# Shaping a minibinder against a MazF family protein

The starting design is a 64-residue helical minibinder that lies against a MazF family transcriptional regulator, mainly through its second helix. All structures and binding changes here are a computational model's predictions, not observations.

Target sequence: MSNSPKARFGEIWSVEFIYPNDPKYKQKVQKIYKITPITKLVLIISDHTIQRPTYIGVLLTSQSNINSGIKLSKGTANLHKLSFVQPYQIYTFPKKQLKNKIGELPSSYMLDVYENVLKEINFTWYLDNIDT

Starting binder: SRALRMSRVLARSHLQAVRDGASRNYQDLLELMLERVIERASPSDRPEARRIFDEVMAEAARLR

Backbone model:
């Protein structure tokens, strides 16, 4: 597998993750607990054919109390439970942090994801406000 | 126009993705985005946006 394994655009992978604002990063003296990565699911939104050392992905959550996500029913992309794509949770990951491929979203789902990500970074606002 | 500029950018990106052997999912997304631009284009821009889409799909078929 030349340059394998590679995550591809639209694939969902598990990743070892630590939130950047985790209090454990910031506490300098009351470090009574160890920093342990958690396993998160990430949807890959970058294209691996661009030779970069990292992937860009959007986190998933299974917590249903969040109203800002794109809903993925159980079974979609081999997900074992109801999940939500969180388009505001955009992160870069070194290739070695990606662990297992879970599945792949169809391109119609990726359209919804991409439009929401573009909205989060004000790109859609720009296009909507610069008329033809 | 912004619609036609977007059509041209997406068409160029699509052909490059085809040449580079990008995942089919990404190629398909770019095709859907091109269709979305046609859908949202003003009536005066829509024929040219459609022509750009048709041209890029024909060229992509040749490259594939």
């Amino acid at each position: 597998m030349s340059n394998s394994p590679k995550a591809r655009f639209g694939e969902i992978w598990s990743v070892e993750f630590i939130y950047p604002n985790d209090p454990k990063y910031k506490q300098k003296v009351q470090k009574i607990y160890k920093i342990t990565p958690i396993t998160k699911l990430v949807l890959i939104i970058s294209d691996h054919t661009i030779q970069r050392p990292t992937y860009i992905g959007v986190l998933l959550t299974s917590q249903s109390n969040i109203n800002s996500g794109i809903k993925l029913s159980k079974g979609t992309a081999n997900l074992h439970k109801l999940s939500f794509v969180q388009p505001y949770q955009i992160y870069t990951f070194p290739k070695k942090q990606l662990k297992n491929k879970i599945g792949e979203l169809p391109s119609s789902y990726m359209l919804d994801v991409y439009e929401n990500v573009l909205k989060e970074i004000n790109f859609t606002w720009y296009l909507d406000n610069i008329d033809t | 126009s912004r619609a036609l500029r977007m059509s041209r950018v997406l068409a160029r990106s699509h052909l490059q993705a085809v040449r580079d052997g990008a995942s089919r999912n990404y190629q398909d997304l770019l095709e859907l985005m091109l269709e979305r631009v046609i859908e949202r284009a003003s009536p005066s821009d829509r024929p040219e946006a459609r022509r750009i889409f048709d041209e890029v799909m024909a060229e992509a078929a040749r490259l594939r």

On the binder's second helix, Tyr26, Leu29 and Met33 cover a hydrophobic patch formed by the target's Phe9, Leu111 and Tyr114. Polar contacts flank it: binder Asn25 hydrogen-bonds to target Glu104 and the Leu105 backbone, and binder Arg36 pairs with target Glu115. The first helix reaches the target's Leu127 and Thr132.

Each candidate carries replacements in the binder and is compared with the parent, the best design so far.

## Candidate 1

What does p.Leu10Met + p.Leu29Val do to the starting design?

Predicted affinity increases greatly, and this candidate becomes the parent. Leu10, in the first helix, has no steady contact, whereas the longer, flexible Met10 reaches the target's Phe123. Val29 keeps leucine's contacts with target Phe9, Leu111 and Tyr114 and adds Ser107 and Met110, perhaps because a smaller side chain lets the helix settle closer. Binder Arg2 and Arg5 also engage target Leu127. Neither replacement can be credited alone.

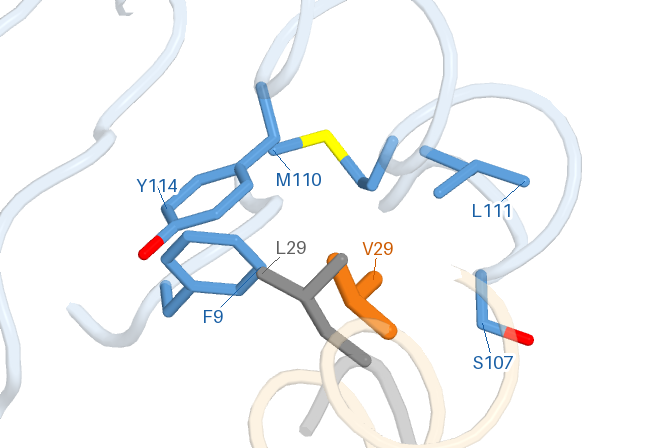
Close-up of p.Leu29Val, with the old side chain gray, the new one orange, and target Phe9, Ser107, Met110, Leu111 and Tyr114 blue. In every panel, a dashed line is a polar contact in that particular model; a bond that most other predictions lack is treated as absent in the text.

## Candidate 2

How does p.Ala22Ser + p.Asp28Thr + p.Leu34Met compare with the parent?

It ranks lower and is set aside. In the binder's loop, Ser22 turns a glancing contact into a hydrogen bond with target Asp47. Thr28 rests on target Ser107, which aspartate only grazes, and position 34 stays out of contact. Elsewhere, binder Asn25 gains a hydrogen bond to Ser107, but Arg5 loses target Asp128 and Asp131, and Leu30 loses target Tyr114. Those losses may outweigh the gains.

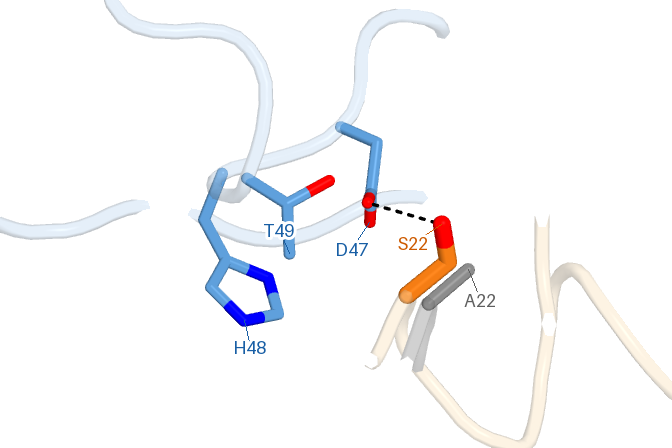
Close-up of p.Ala22Ser with target Asp47, His48 and Thr49.

## Candidate 3

What follows from p.Tyr26Gln alone?

Predicted binding is much weaker, so the parent stays. Its Tyr26 lies against the target's Phe9, Asp47 and Tyr114, while the glutamine variant has no reliable docked position. Losing a broad ring beside two target aromatics plausibly costs too much in this parent.

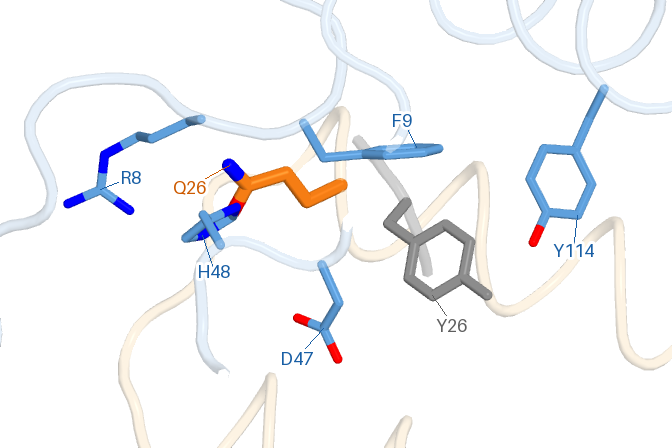
Close-up of p.Tyr26Gln with target Arg8, Phe9, Asp47, His48 and Tyr114.

## Candidate 4

Where does p.Arg8Gln + p.Asn25Tyr + p.Leu32Ile rank?

Far lower, and the model cannot place it with confidence. The parent's Arg8 has no steady contact, but Leu32 lies on target Ser107 and Leu111, and Asn25 bonds to target Glu104 and Leu105. A bulky tyrosine is unlikely to reproduce that small amide's hydrogen bonds, though isoleucine's different branching could also matter.

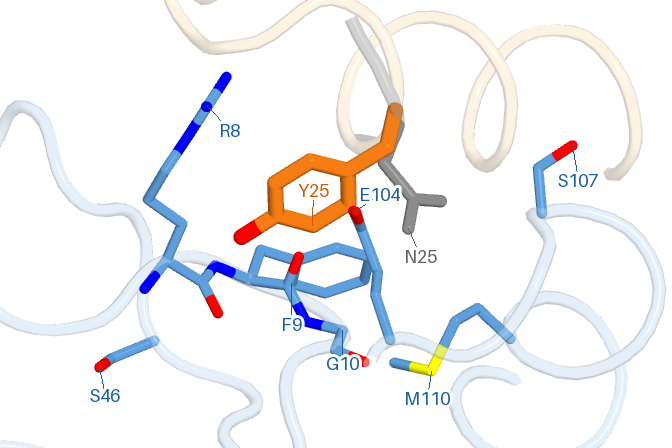
Close-up of p.Asn25Tyr, laid onto the parent's pose, with target Phe9, Glu104, Ser107 and Met110.

## Candidate 5

What is the effect of p.Tyr26Gln + p.Leu34Met?

The candidate is predicted to bind much more weakly, with no dependable pose. Binder Leu34 has no steady contact with the target, and methionine there does not make up for removing the Tyr26 ring from target Phe9 and Tyr114.

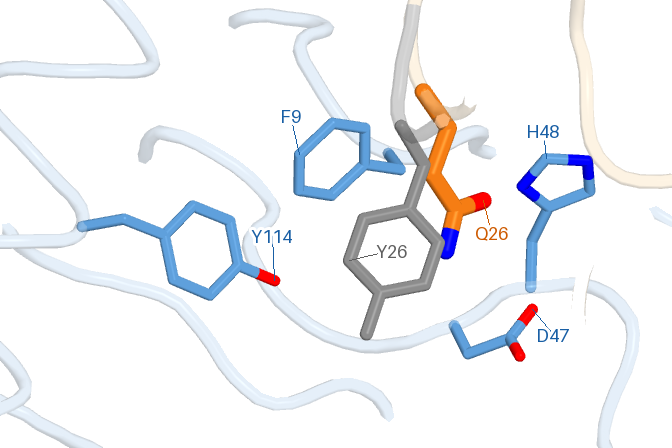
Close-up of p.Tyr26Gln with target Phe9, Asp47, His48 and Tyr114.

## Candidate 6

How does p.Arg5Lys + p.Asn25Leu + p.Ile38Ala fare?

Predicted affinity decreases sharply, and the docking is uncertain. The parent's Arg5 forms salt bridges with target Asp128 and Asp131, while Ile38 makes no steady contact. Leucine resembles Asn25 in size but cannot form side-chain hydrogen bonds to target Glu104 or Leu105. That makes it a likely contributor, although it is not isolated.

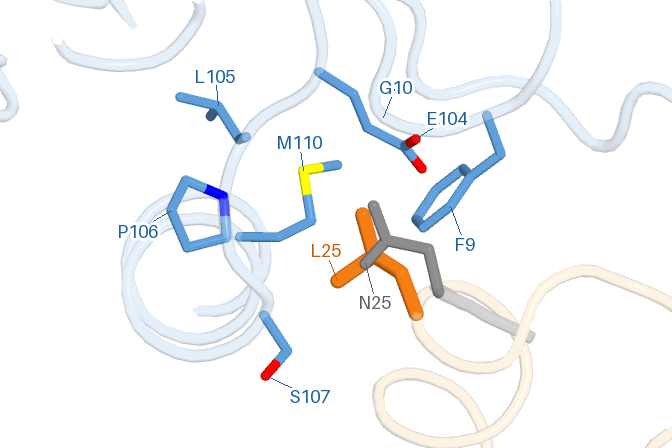
Close-up of p.Asn25Leu with target Phe9, Glu104, Leu105 and Ser107.

## Candidate 7

What happens with p.Tyr26Lys + p.Leu32Asp + p.Met33Leu?

It ranks far lower, and no trustworthy complex emerges. In the parent, Tyr26 covers target Phe9, Leu32 meets Leu111, and Met33 spans Leu111, Tyr114 and Glu115. Putting charges on this largely hydrophobic face is probably costly, and leucine may lack methionine's reach.

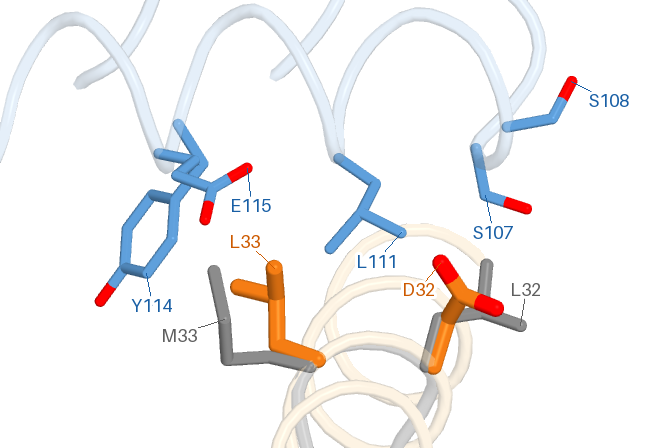
Close-up of p.Leu32Asp + p.Met33Leu, laid onto the parent's pose, with target Ser107, Leu111, Tyr114 and Glu115.

## Candidate 8

Which way does p.Arg5Lys + p.Tyr26Gln move the prediction?

Predicted binding is far weaker, again without a settled pose. Lysine keeps the charge of binder Arg5, though not the forked tip suited to target Asp128 and Asp131. Since p.Tyr26Gln alone causes a large drop in this parent, the lysine need not be responsible.

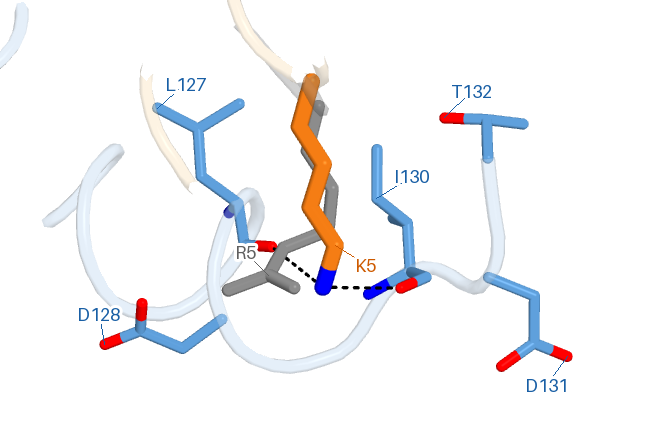
Close-up of p.Arg5Lys with target Leu127, Asp128, Ile130, Asp131 and Thr132.

## Candidate 9

What does p.Val9Ala do?

Predicted affinity decreases greatly, and the binder's placement becomes unreliable. Val9, in the first helix, rests against the target's Phe123. Alanine may be too short to cover that ring, which suggests that even this modest hydrophobic contact helps seat the helix.

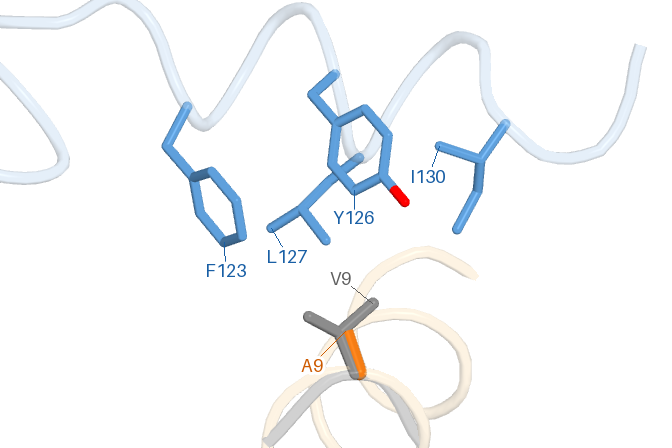
Close-up of p.Val9Ala, laid onto the parent's pose, with target Phe123, Tyr126, Leu127 and Ile130.

## Candidate 10

How does p.Asp20His compare?

It ranks lower, leaving the parent in place. Binder Asp20, late in the first helix, sits near the like-charged target Asp47. Histidine removes that pairing but only brushes target Thr49. Binder Arg2, Arg5 and Leu30 also lose contacts with target Leu127, Asp128 and Tyr114, respectively. Relieving the repulsion is apparently not enough by itself.

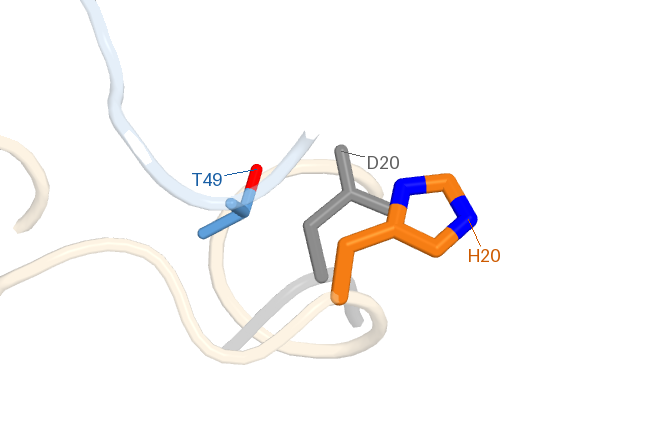
Close-up of p.Asp20His with target Thr49.

## Candidate 11

What comes of p.Asp20Asn + p.Ser23Ala?

Predicted binding is much weaker. Asn20 drops the negative charge but finds no steady partner. In the loop, Ser23 skims target Arg8, Phe9 and His48, whereas Ala23 skims Asp47, His48 and Thr49. Binder Asn25 gains a bond to the target's Phe9 backbone but loses Leu105 and Ser107. Losing the serine hydroxyl may shift the loop and the start of the second helix.

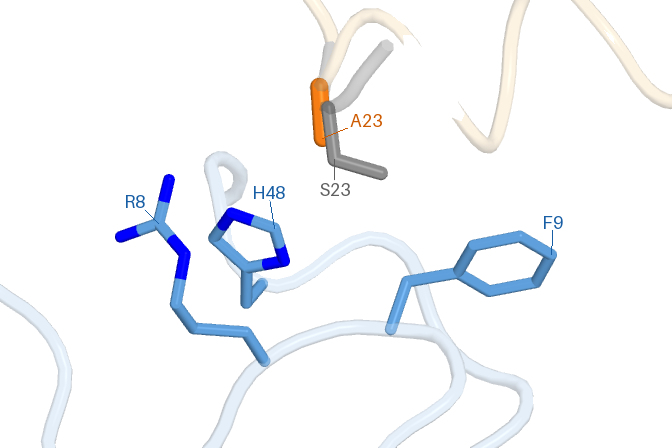
Close-up of p.Ser23Ala with target Arg8, Phe9 and His48.

## Candidate 12

Where does p.Arg5Lys + p.Asp20Asn + p.Tyr26Gln stand?

It ranks higher and becomes the parent. Lys5 gives up arginine's salt bridges but keeps the target's Leu127 and Ile130. Asn20 now rests on target Thr49, and binder Ser23 on target Arg8. Gln26 leaves target Tyr114, retains Phe9 and hydrogen-bonds to Asp47.

Only p.Asp20Asn separates this design from candidate 8, so it is decisive in this combination. Removing the charge near Asp47 may let the binder approach closely enough for glutamine to bond there.

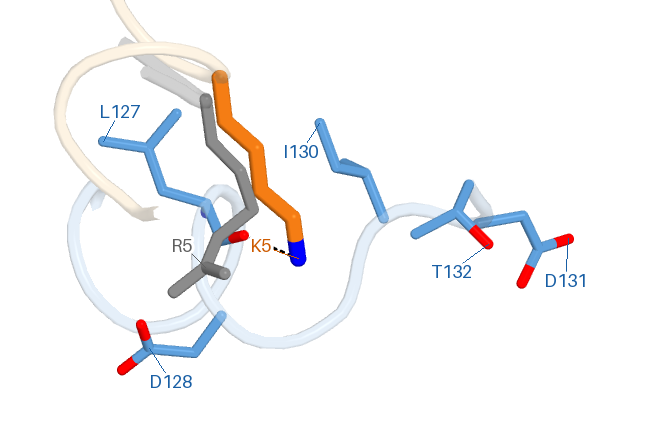
Close-up of p.Arg5Lys with target Leu127, Asp128, Ile130, Asp131 and Thr132.

## Candidate 13

What does p.Ala22Ser do to this parent?

Predicted affinity increases, and the replacement is carried forward. Alanine only grazes the target's Asp47, His48 and Thr49, while serine's hydroxyl bonds to Asp47, the likely source of the gain. The same bond appears in the lower-ranked candidate 2, but with other replacements and on a different parent.

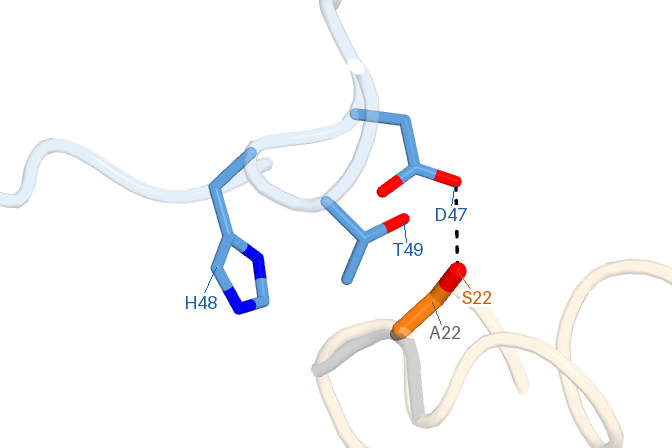
Close-up of p.Ala22Ser with target Asp47, His48 and Thr49.

## Candidate 14

How does p.Gly21Asp + p.Leu32Phe fare?

It is predicted to bind far more weakly and has no convincing pose. The parent's Gly21 lies lightly against target His48 and Thr49. Aspartate there could strain the binder's loop or bring negative charge back near target Asp47. Phenylalanine may also be too bulky for Leu32's place against target Ser107 and Leu111.

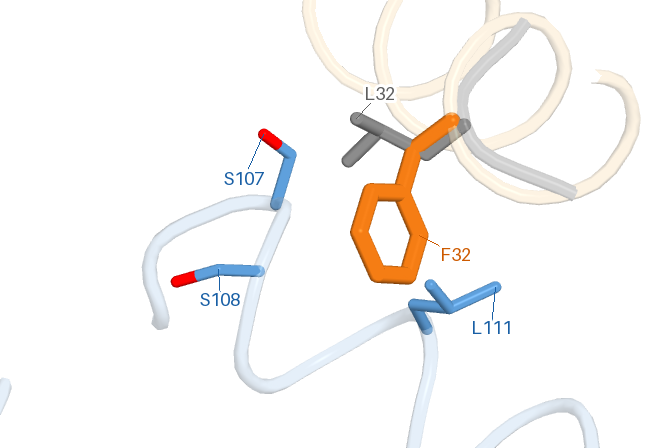
Close-up of p.Leu32Phe, laid onto the parent's pose, with target Ser107, Ser108 and Leu111.

## Candidate 15

What follows from p.Asn20Phe + p.Asn25Tyr + p.Val29Ile?

The candidate ranks much lower, with its docking unresolved. Every replacement enlarges an interface side chain: Asn20 on target Thr49, Asn25 by Glu104 and Leu105, and Val29 in the hydrophobic patch. Crowding and lost hydrogen bonds are plausible causes, but their shares cannot be separated.

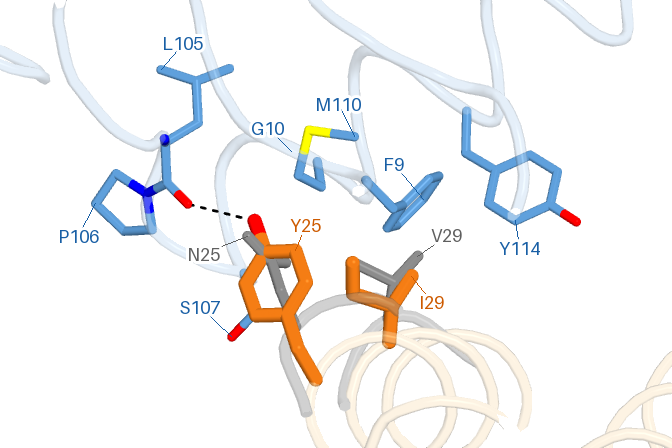
Close-up of p.Asn25Tyr + p.Val29Ile with target Phe9, Leu105, Ser107, Met110 and Tyr114.

## Candidate 16

What is the effect of p.Arg36His?

Predicted affinity decreases sharply. Arg36 lies across the target's Leu111 and forms salt bridges with Asp112 and Glu115. The shorter, mostly neutral histidine keeps only a hydrogen bond to Glu115, and binder Val29 loses Leu111 too. This acidic spot appears to need both reach and positive charge.

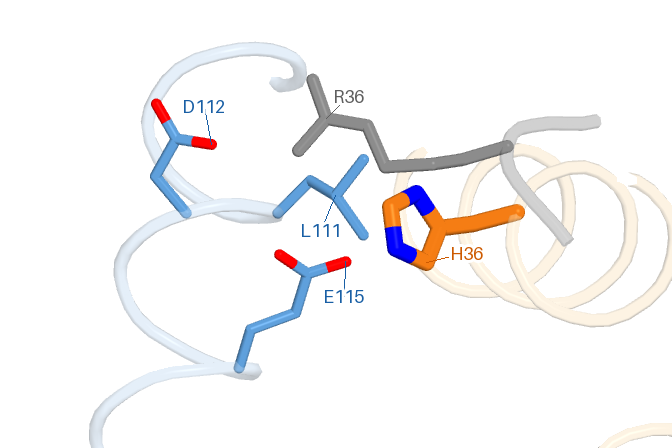
Close-up of p.Arg36His with target Leu111, Asp112 and Glu115.

## Candidate 17

How does p.Ser22Ala + p.Leu32Lys + p.Arg40Asn compare?

Predicted binding is far weaker. Ala22 forfeits the hydrogen bond to target Asp47, undoing an established gain, and Asn40 loses arginine's salt bridge with target Glu115. Lys32 still meets target Ser107 and Leu111 as leucine does, so the lost polar links are the more visible explanation.

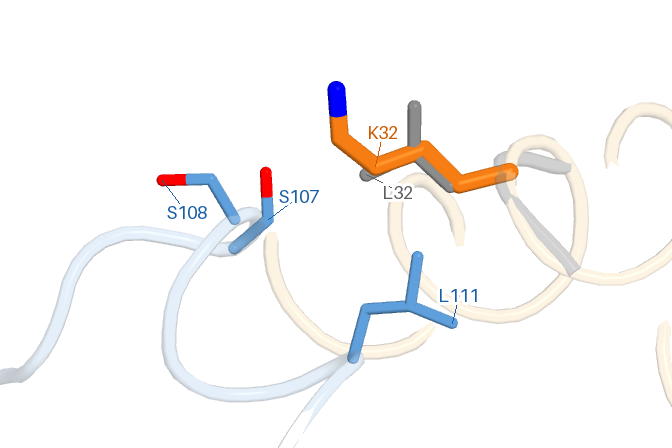
Close-up of p.Leu32Lys with target Ser107, Ser108 and Leu111.

## Candidate 18

What does p.Met6Gln + p.Gln26Asn do?

It ranks far lower and cannot be docked confidently. The parent's Met6 lies on target Phe123 and Leu127, a hydrophobic surface ill suited to an amide. Asparagine at 26 may be too short to touch target Phe9 while bonding to Asp47. Either could explain the drop.

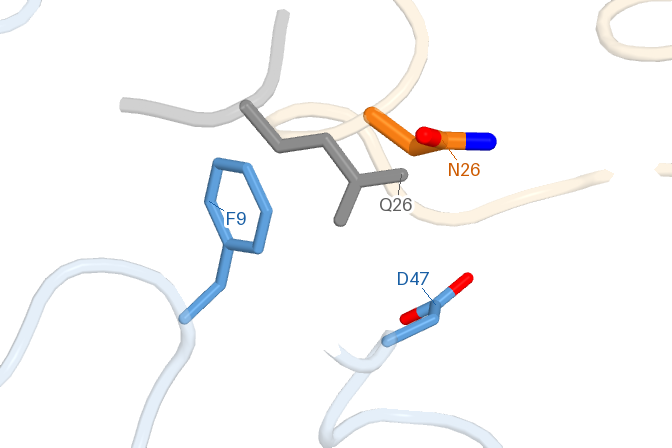
Close-up of p.Gln26Asn with target Phe9 and Asp47.

## The best design and what the target favors

Candidate 13 is the overall best, ranking far higher than the start, with a confidently modelled interface. It carries p.Arg5Lys + p.Leu10Met + p.Asp20Asn + p.Ala22Ser + p.Tyr26Gln + p.Leu29Val.

Final binder: SRALKMSRVMARSHLQAVRNGSSRNQQDVLELMLERVIERASPSDRPEARRIFDEVMAEAARLR

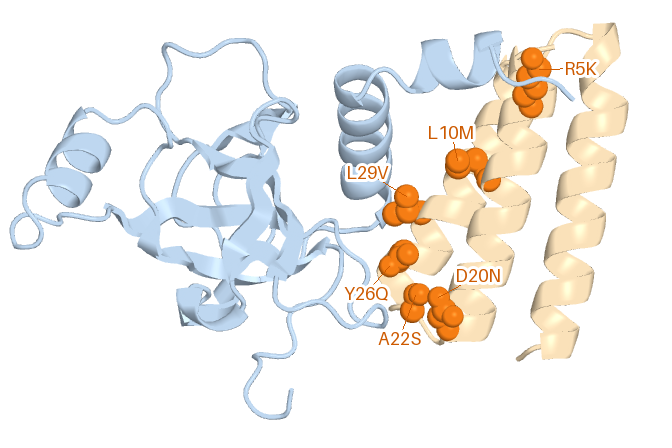
The final complex, with the target pale blue, the binder pale orange and the side chains that differ from the start as orange spheres.

The predictions favor hydrophobic cover in two places. Binder Val29, Leu30, Leu32 and Met33 cover the patch around target Phe9, Leu111 and Tyr114, while Met6 and Met10 meet the surface formed by target Phe123 and Leu127. Valine also outranks alanine at binder position 9.

Around these patches, they favor long, positive side chains at binder positions 36 and, less certainly, 40, facing the target's acidic Asp112 and Glu115. They also favor Asn25 for bonding to target Glu104 and Leu105, although every replacement there comes with others. Near target Asp47, the preferred set is neutral and polar: Asn20, Ser22, Ser23 and Gln26, with glutamine succeeding only alongside Asn20.

The predictions argue for avoiding negative charge near target Asp47, a shorter side chain at binder position 9 or 36 and, more tentatively, extra bulk at 25 or 29 and polar groups on the hydrophobic patches.